Engineer: The target is a uracil DNA glycosylase superfamily protein from Sphingomonadales.

Target sequence: MTVIGDREHVTDPLTRAETYLGDKGMLNCPGAVLYSSYDTLAPCPMYILGLNPGGDDSVKSTIADNIFASRRGNNSYLDEEWSRNGRLQKRGQAVLQRRMQNVASLVGINLRHIPATNLAFTRSRNIAGHLDFHGAVELCKPVHEIFLSAVQPKLLFTFGNVRHFANSFVLDQCEERSAYHANWKAYRGRVVFGSRSFAFGNVPHLSLWGGENKNDVLRWALEAAISPS

Starting minibinder: GEDDLTPEERELLSNWRPVVQEAVFDPDETQTMADLRAYLDEILRVARQEGVSDSVYEALKRVVREQLREAKAEGWPGAEDDED

Predicted structure:
């Protein structure tokens, strides 16, 4: 039931996403839609995208569980204990968690205020994950449209193989540089998604790359979020 | 066995092999055998996430096992707790 006088609320972005994901039968899938709390779906200079939620088949939490936790203010990079070799790390101390805290520090924004998500919300462990991955990304795009409309970021910051982001968005004016790790690169440019255009930054997967000795590469990829408007 | 990788698969493996080999030079994350094993396992997870084929994945697992064997032979801290 909609409240009379409601400005269509005025359904907030996470509720709109939840309705869409429910219509697609995705709410009970293992996965996560936000790594940040629901109230990060508001104006912010940066929007963070990984590829998809990590973990193996033993990780049972669902997209619905994640939505509930996000509404209660959970930030996956700060508030969760993640495992390493079967042992829980202290909250926020897993490698990727610490690297994301470094990213936030470099841009000068409190990580709790930065919207963070993944290109696809389902946790994939199967052998053909790359084939299912493209389909999963297509299913998730309408949620990103909802979120990007609310956030209106200057920069879409991504980590992981740039090919997946290039296959999902229209990249324009893309340049690359060495990431100083094997033959890996970082990328910077612009991206078009729907009617919107953003600066784009991409670095290698932060669980494998991105210690403080990479800060010059990180600042390069994060430039649009660091520079004053 | 072998001869199992296509030219495309060999190229992809060649892009991941240096990542495995350079793992020992990441001072923030690889100081003990447990650290190295965790990092190498994460390489395998990310490679699978990024869509390498089963054949490339199995080849990469062999590269990872060789790297662990070399680290053990070099006497990395915690090597005696190694499991195969």
């Amino acid at each position: 039931m909609t409240v009379i006088g409601d400005r269509e609320h005025v359904t907030d972005p996470l509720t709109r996403a939840e309705t869409y994901l429910g219509d697609k039968g995705m709410l009970n899938c293992p996965g996560a839609v936000l790594y940040s709390s629901y109230d990060t779906l508001a104006p912010c200079p940066m929007y963070i995208l990984g590829l998809n939620p990590g973990g193996d088949d033993s990780v049972k939490s669902t997209i619905a569980d994640n939505i509930f936790a996000s509404r209660r203010g959970n930030n996956s990079y700060l508030d969760e204990e993640w495992s390493r070799n079967g042992r829980l790390q202290k909250r926020g101390q897993a490698v990727l968690q610490r690297r994301m805290q470094n990213v936030a520090s470099l841009v000068g924004i409190n990580l709790r205020h930065i919207p963070a998500t993944n290109l696809a919300f389902t946790r994939s462990r199967n052998i053909a994950g790359h084939l299912d991955f493209h389909g999963a990304v297509e299913l998730c795009k309408p949620v990103h449209e909802i979120f990007l409309s609310a956030v209106q970021p200057k920069l879409l910051f991504t980590f992981g193989n740039v090919r997946h982001f290039a296959n999902s968005f229209v990249l324009d004016q893309c340049e690359e540089r060495s990431a100083y790790h094997a033959n890996w690169k970082a990328y910077r440019g612009r991206v078009v998604f729907g009617s919107r255009s953003f600066a784009f930054g991409n670095v290698p997967h932060l669980s494998l790359w991105g210690g403080e000795n990479k800060n010059d590469v990180l600042r390069w990829a994060l430039e649009a979020a660091i520079s004053p408007s | 066995g072998e001869d199992d990788l296509t030219p495309e698969e060999r190229e992809l493996l060649s892009n991941w092999r240096p990542v495995v080999q350079e793992a020992v030079f990441d001072p923030d994350e690889t100081q003990t055998m447990a650290d190295l094993r965790a990092y190498l396992d994460e390489i395998l997870r990310v490679a699978r996430q990024e869509g390498v084929s089963d054949s490339v994945y199995e080849a990469l697992k062999r590269v990872v096992r060789e790297q662990l064997r070399e680290a053990k032979a070099e006497g990395w801290p915690g090597a005696e707790d190694d499991e195969d």

Analyst: All structures and outcomes here are computed, not measured in experiments.

Engineer: Take the binder's Pro18 to Phe and Tyr39 to Lys. Pro18 rests on target Ala182, while Tyr39 lies against target Leu208 and hydrogen-bonds to its backbone.

Analyst: Predicted affinity falls sharply, and no reliable pose emerges. Losing the tyrosine's hold on Leu208 may matter in this design, but the two mutations can't be separated.

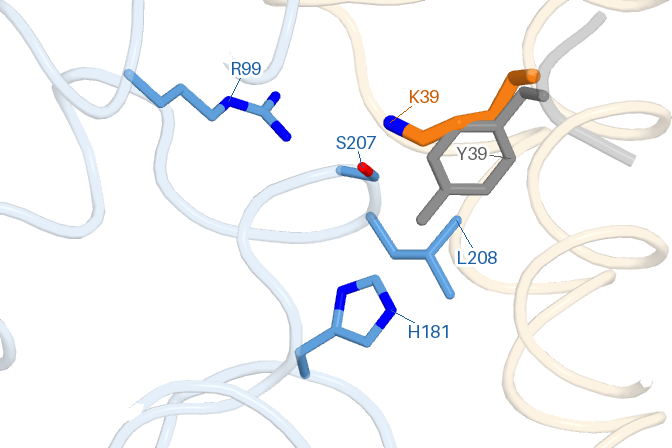
Binder Tyr39 to Lys, with the old side chain gray, the new one orange, and target Arg99, His181, Ser207 and Leu208 blue. Dashes in these pictures mark polar contacts in a single prediction; the text follows the consensus of the predictions, so the two can differ.

Engineer: What about Asp26 to Asn, Asp41 to Leu and Glu50 to Asp? Asp26 forms a salt bridge with target Arg99, Asp41 grazes target Asn85, and Glu50 hydrogen-bonds with target Asn161 and His164.

Analyst: It scores about level with the starting design, which remains the parent. Asn26 gives up the salt bridge, Leu41 still only brushes Asn85, and Asp50 bonds to Asn161 but not His164. The bridge seems dispensable, and a shorter acid appears acceptable at 50.

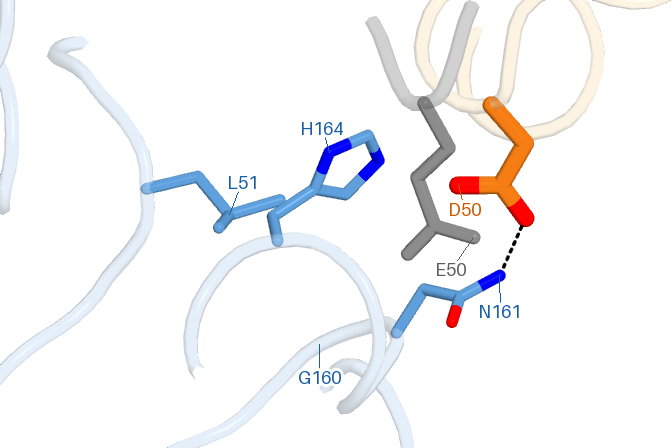
Binder Glu50 to Asp, near target Leu51, Gly160, Asn161 and His164.

Engineer: In the first helix, consider Trp16 to Ile, Val19 to Met and Glu22 to Leu. Trp16 and Val19 sit against target Trp184, Val19 also meets target His181, and Glu22 bonds to the backbone of target Ala182.

Analyst: This is expected to be a much weaker binder, with no dependable placement on the target. Removing both an aromatic ring and a hydrogen-bonding group plausibly loosens the helix's grip.

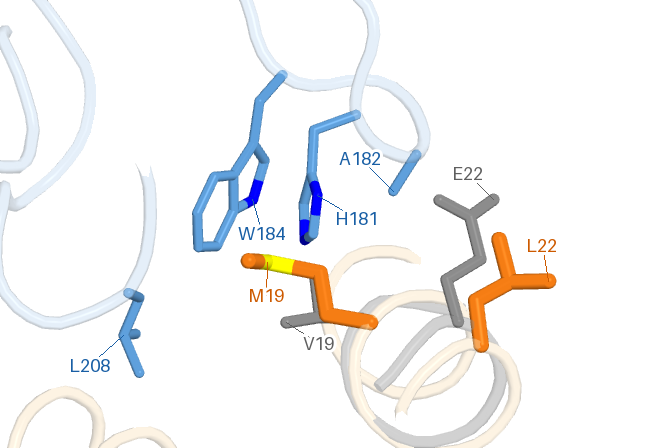
Binder Glu22 to Leu and Val19 to Met, overlaid on the parent's pose with target His181, Ala182, Trp184 and Leu208.

Engineer: And Trp16 to Tyr, Pro18 to Phe and Val19 to Asn? The old residues cover target Trp184, Ala182 and His181.

Analyst: Predicted affinity rises greatly, and this becomes the parent. Tyr16 contacts target Trp184 and Leu208, Phe18 covers His181 and Ala182, and Asn19 hydrogen-bonds to His181 and the Leu208 backbone. Binder Glu11 and Asn15 gain hydrogen bonds, while Glu22 and Tyr39 lose theirs and Glu29 loses its bridge to target Arg99. Rings against the loop, with an amide satisfying its polar groups, probably fit better, though the credit is shared.

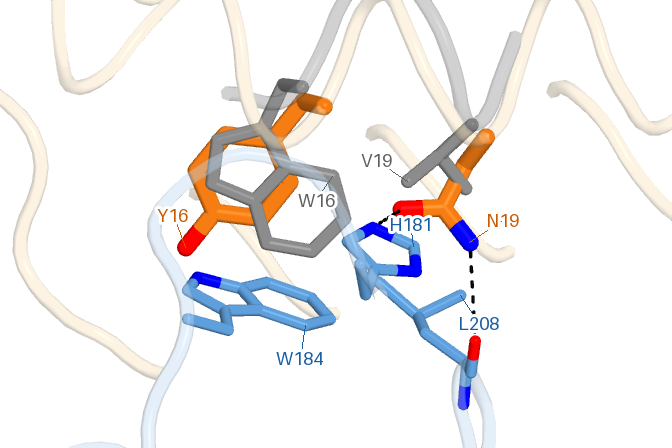
Binder Val19 to Asn and Trp16 to Tyr, with the old binder overlaid on the new pose beside target His181, Trp184 and Leu208.

Engineer: In the second helix, take Asp35 to Val and Glu42 to Ala. Asp35 now pairs with target Arg87, and Glu42 hydrogen-bonds to target Ser207.

Analyst: The pair is expected to hurt badly. Val35 hardly reaches Arg87, and Ala42 leaves Ser207. Neither nonpolar side chain can replace the acid's interaction, which likely explains the drop.

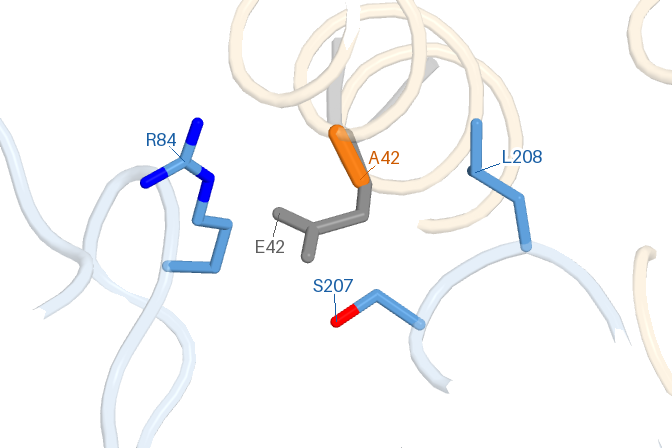
Binder Glu42 to Ala, near target Arg84, Ser207 and Leu208.

Engineer: Suppose Glu42 to Ala comes with Asp41 to Leu instead, where Asp41 only skims target Asn85.

Analyst: That also scores far below the parent. The Ser207 bond is gone again, binder Arg45 moves close to the like-charged target Arg125, and binder Gln49 loses some contacts. Glu42 is the likelier cause, since both variants remove it and Leu41 appeared earlier without evident cost.

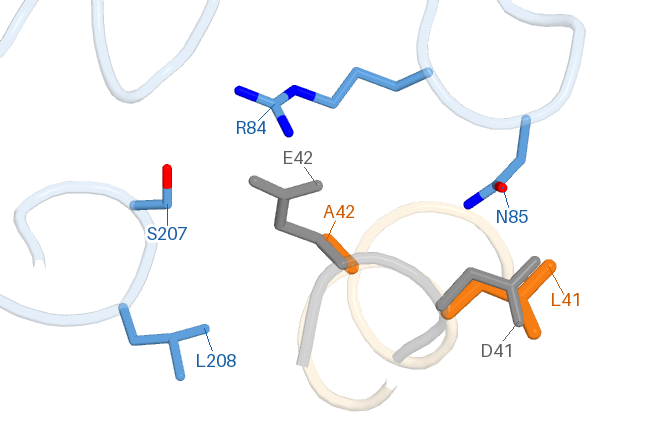
Binder Glu42 to Ala and Asp41 to Leu, with target Arg84, Asn85, Ser207 and Leu208.

Engineer: How about Thr30 to Val, Tyr39 to Lys and Ile43 to Val? Thr30 has no lasting target contact, Tyr39 now just grazes target Arg84, and Ile43 leans on target Leu208.

Analyst: Predicted affinity is essentially unchanged, so the parent stays. Val30 and Lys39 make no persistent contact, and Val43 only brushes Leu208. Tyr39 may be expendable now that Tyr16 and Asn19 engage that leucine.

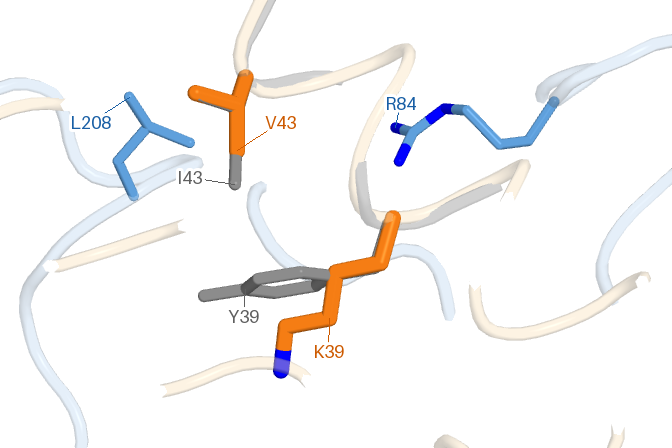
Binder Ile43 to Val and Tyr39 to Lys, beside target Arg84 and Leu208.

Engineer: Then Ala34 to Gln and Asp41 to Glu? The old residues lightly touch target Arg87 and Asn85, respectively.

Analyst: The variant is expected to be a weaker binder. Gln34 merely skims those two target residues, Glu41 has no stable partner, and binder Gln49 loses a backbone hydrogen bond to target Arg125. These small changes don't clearly explain the decline.

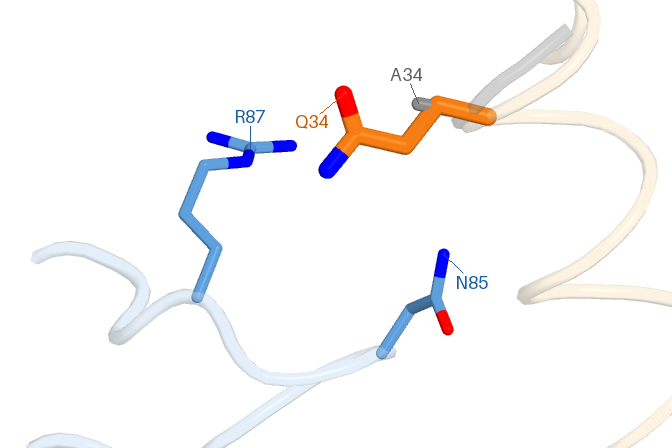
Binder Ala34 to Gln, near target Asn85 and Arg87.

Engineer: Consider Asn19 to Leu and Gln49 to Glu. Asn19 bonds to target His181 and Leu208, and Gln49's side chain bonds to target Asn52 and His205.

Analyst: Predicted affinity drops steeply, leaving no trustworthy pose. Leucine's side chain can't hydrogen-bond, and glutamate can't donate to a backbone carbonyl as glutamine can. Either loss could be responsible.

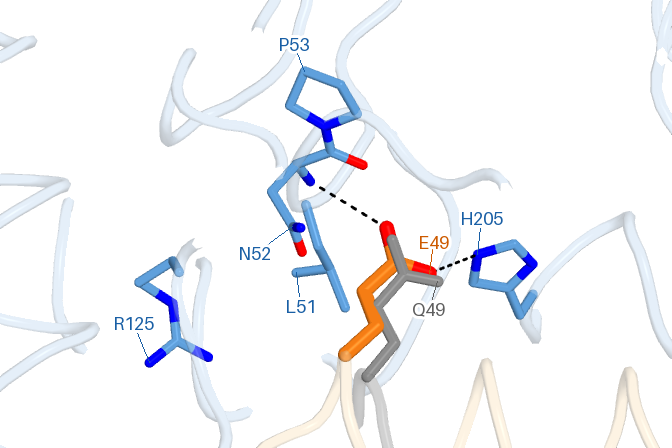
Binder Gln49 to Glu, among target Leu51, Asn52, Pro53, Arg125 and His205.

Engineer: What of Glu42 to Ile, Val46 to Phe and Glu50 to Val? Glu42 bonds to target Ser207, Val46 nestles against target His205 and Leu208, and Glu50 bonds to target Asn161 and His164.

Analyst: They score far below the parent, and the complex can't be placed with confidence. Two hydrogen-bonding acids disappear, and phenylalanine may be too bulky for the valine's space.

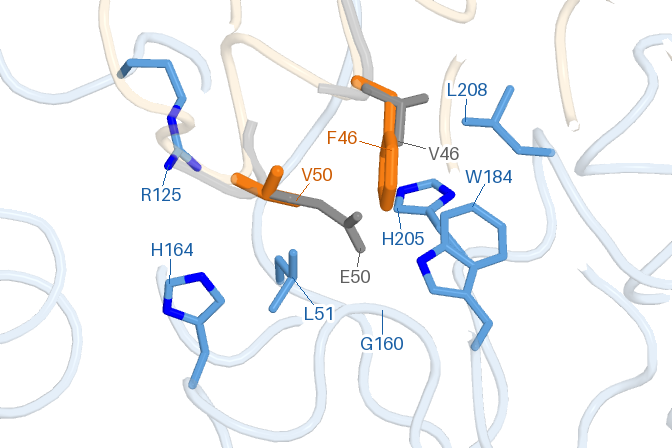
Binder Glu50 to Val and Val46 to Phe, overlaid on the parent's pose near target Leu51, His164, His205 and Leu208.

Engineer: Now take Asn19 to Val, Arg45 to Asp and Glu50 to Gln. Asn19 holds target His181 and Leu208, Arg45 grazes target Gly55, and Glu50 holds target Asn161.

Analyst: A much weaker binder is expected, again without a credible pose. Restoring valine removes the hydrogen bonding at 19, and glutamine keeps the shape at 50 but not the charge. Both could matter, as could the charge reversal at 45.

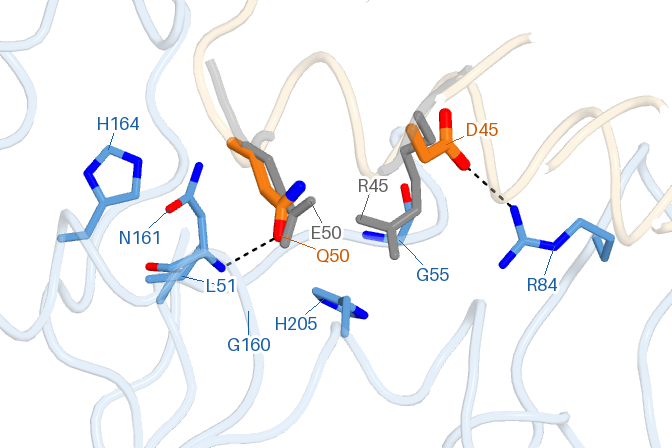
Binder Glu50 to Gln and Arg45 to Asp, near target Gly55, Arg84, Asn161 and His164.

Engineer: And Arg48 to Tyr with Glu50 to Lys? Arg48's backbone bonds to target Arg125, and Glu50 sits at target Asn161 and His164.

Analyst: These are expected to hurt greatly, and no convincing pose forms. Tyrosine could in principle keep a backbone bond, so suspicion falls on the lysine. Target Asn161 lies just before a helix, where backbone amides often favor an acid. That fits Asp being tolerated while Val, Gln and Lys all appear in poor variants, though none comes alone.

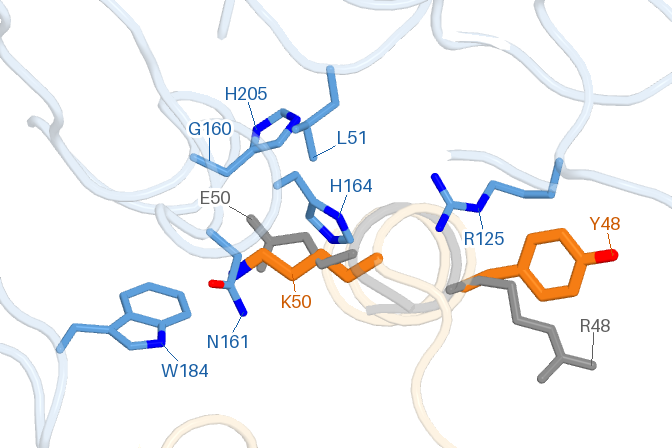
Binder Glu50 to Lys and Arg48 to Tyr, overlaid on the parent's pose near target Arg125, Gly160, Asn161 and His164.

Engineer: What happens with Leu12 to Glu and Lys61 to Glu? Neither old residue touches the target consistently.

Analyst: The variant scores above the parent and replaces it. Glu12 just reaches target Arg163, while Glu61, in the third helix, makes no steady contact. Binder Glu50 gains a hydrogen bond to target His164 and Asn15 settles against target Asn183, though Glu11 loses its bond there. Added negative charge may suit this arginine-rich surface, but the direct contacts explain little.

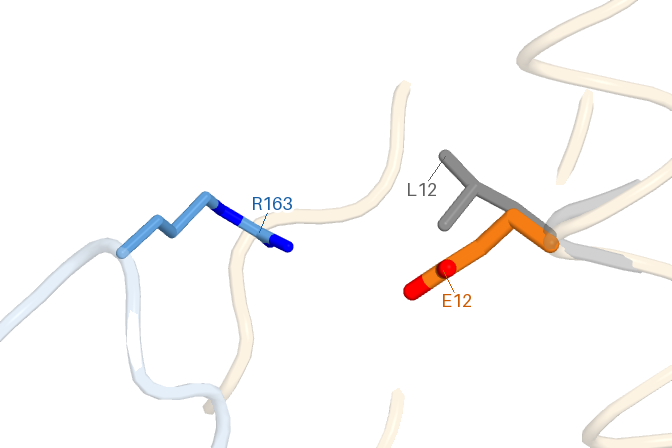
Binder Leu12 to Glu, beside target Arg163.

Engineer: From there, take Glu12 to Arg, Asn15 to Val and Gln49 to Met. Glu12 brushes target Arg163, Asn15 bonds with target His181 and Asn183, and Gln49 with target Asn52 and His205.

Analyst: Predicted affinity falls a long way, with no reliable pose. Two hydrogen-bonding amides become nonpolar, and Arg12 may repel Arg163. Any of these could contribute.

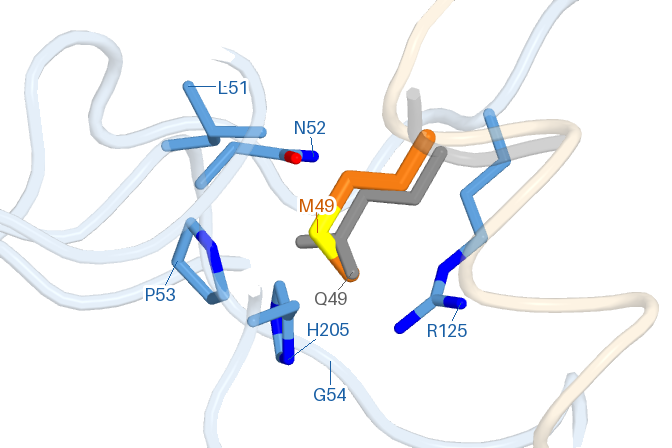
Binder Gln49 to Met, near target Leu51, Asn52, Pro53 and His205.

Engineer: What about Glu11 to Asp, Glu22 to Ala and Ile43 to Glu? Glu11 rests on target Asn183, while Glu22 and Ile43 lightly touch target His181 and Leu208, respectively.

Analyst: This scores far below the parent, and its placement is uncertain. Such light contacts don't account for that. A charge at 43 might sit poorly beside Leu208 or disturb the binder's fold.

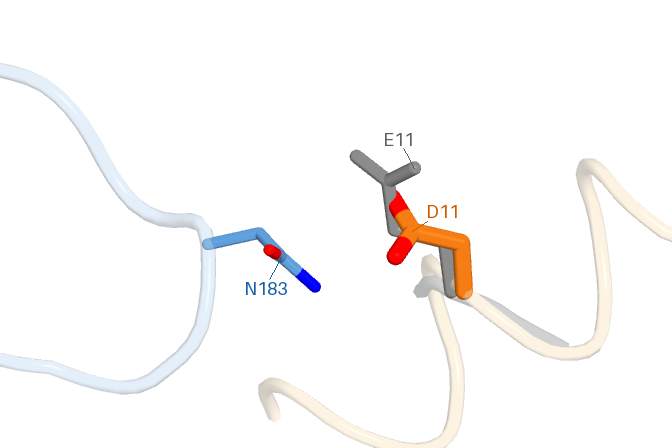
Binder Glu11 to Asp, overlaid on the parent's pose beside target Asn183.

Engineer: Which design is best overall?

Analyst: The one carrying Leu12 to Glu, Trp16 to Tyr, Pro18 to Phe, Val19 to Asn and Lys61 to Glu. It is expected to be a much stronger binder than the start, and its modelled interface is confident.

Final sequence: GEDDLTPEEREELSNYRFNVQEAVFDPDETQTMADLRAYLDEILRVARQEGVSDSVYEALERVVREQLREAKAEGWPGAEDDED

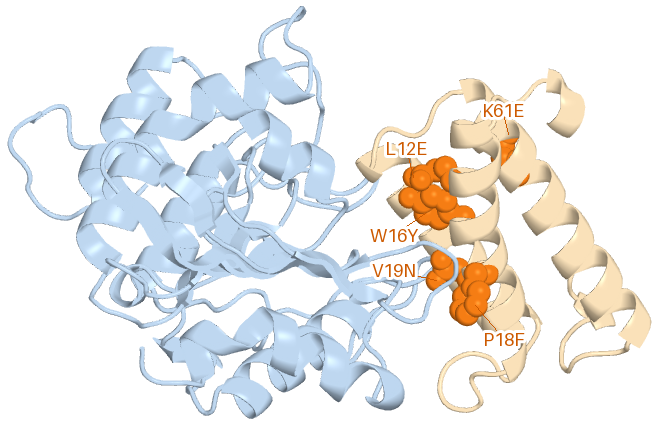
The final complex, with the target pale blue, the binder pale orange and side chains that differ from the start as orange spheres.

Engineer: So what does this target want from a binder?

Analyst: The predictions favor two helices working together. On the first, aromatic rings at binder positions 16 and 18 and asparagines at 15 and 19 engage the target's His181 to Trp184 loop and Leu208. On the second, they favor Glu42 for target Ser207, a compact Val46 against His205 and Leu208, Gln49 for Asn52 and His205, and an acid at 50 for Asn161. Binder Glu29 adds a salt bridge to target Arg98, and positions 30 and 39 look tolerant once the first helix carries these residues.

They disfavor nonpolar replacements for those amides and acids, loss of the negative charge at 50, and possibly bulk at 46 or charge at 43. Because every mutation comes with others, each single-position preference remains an inference.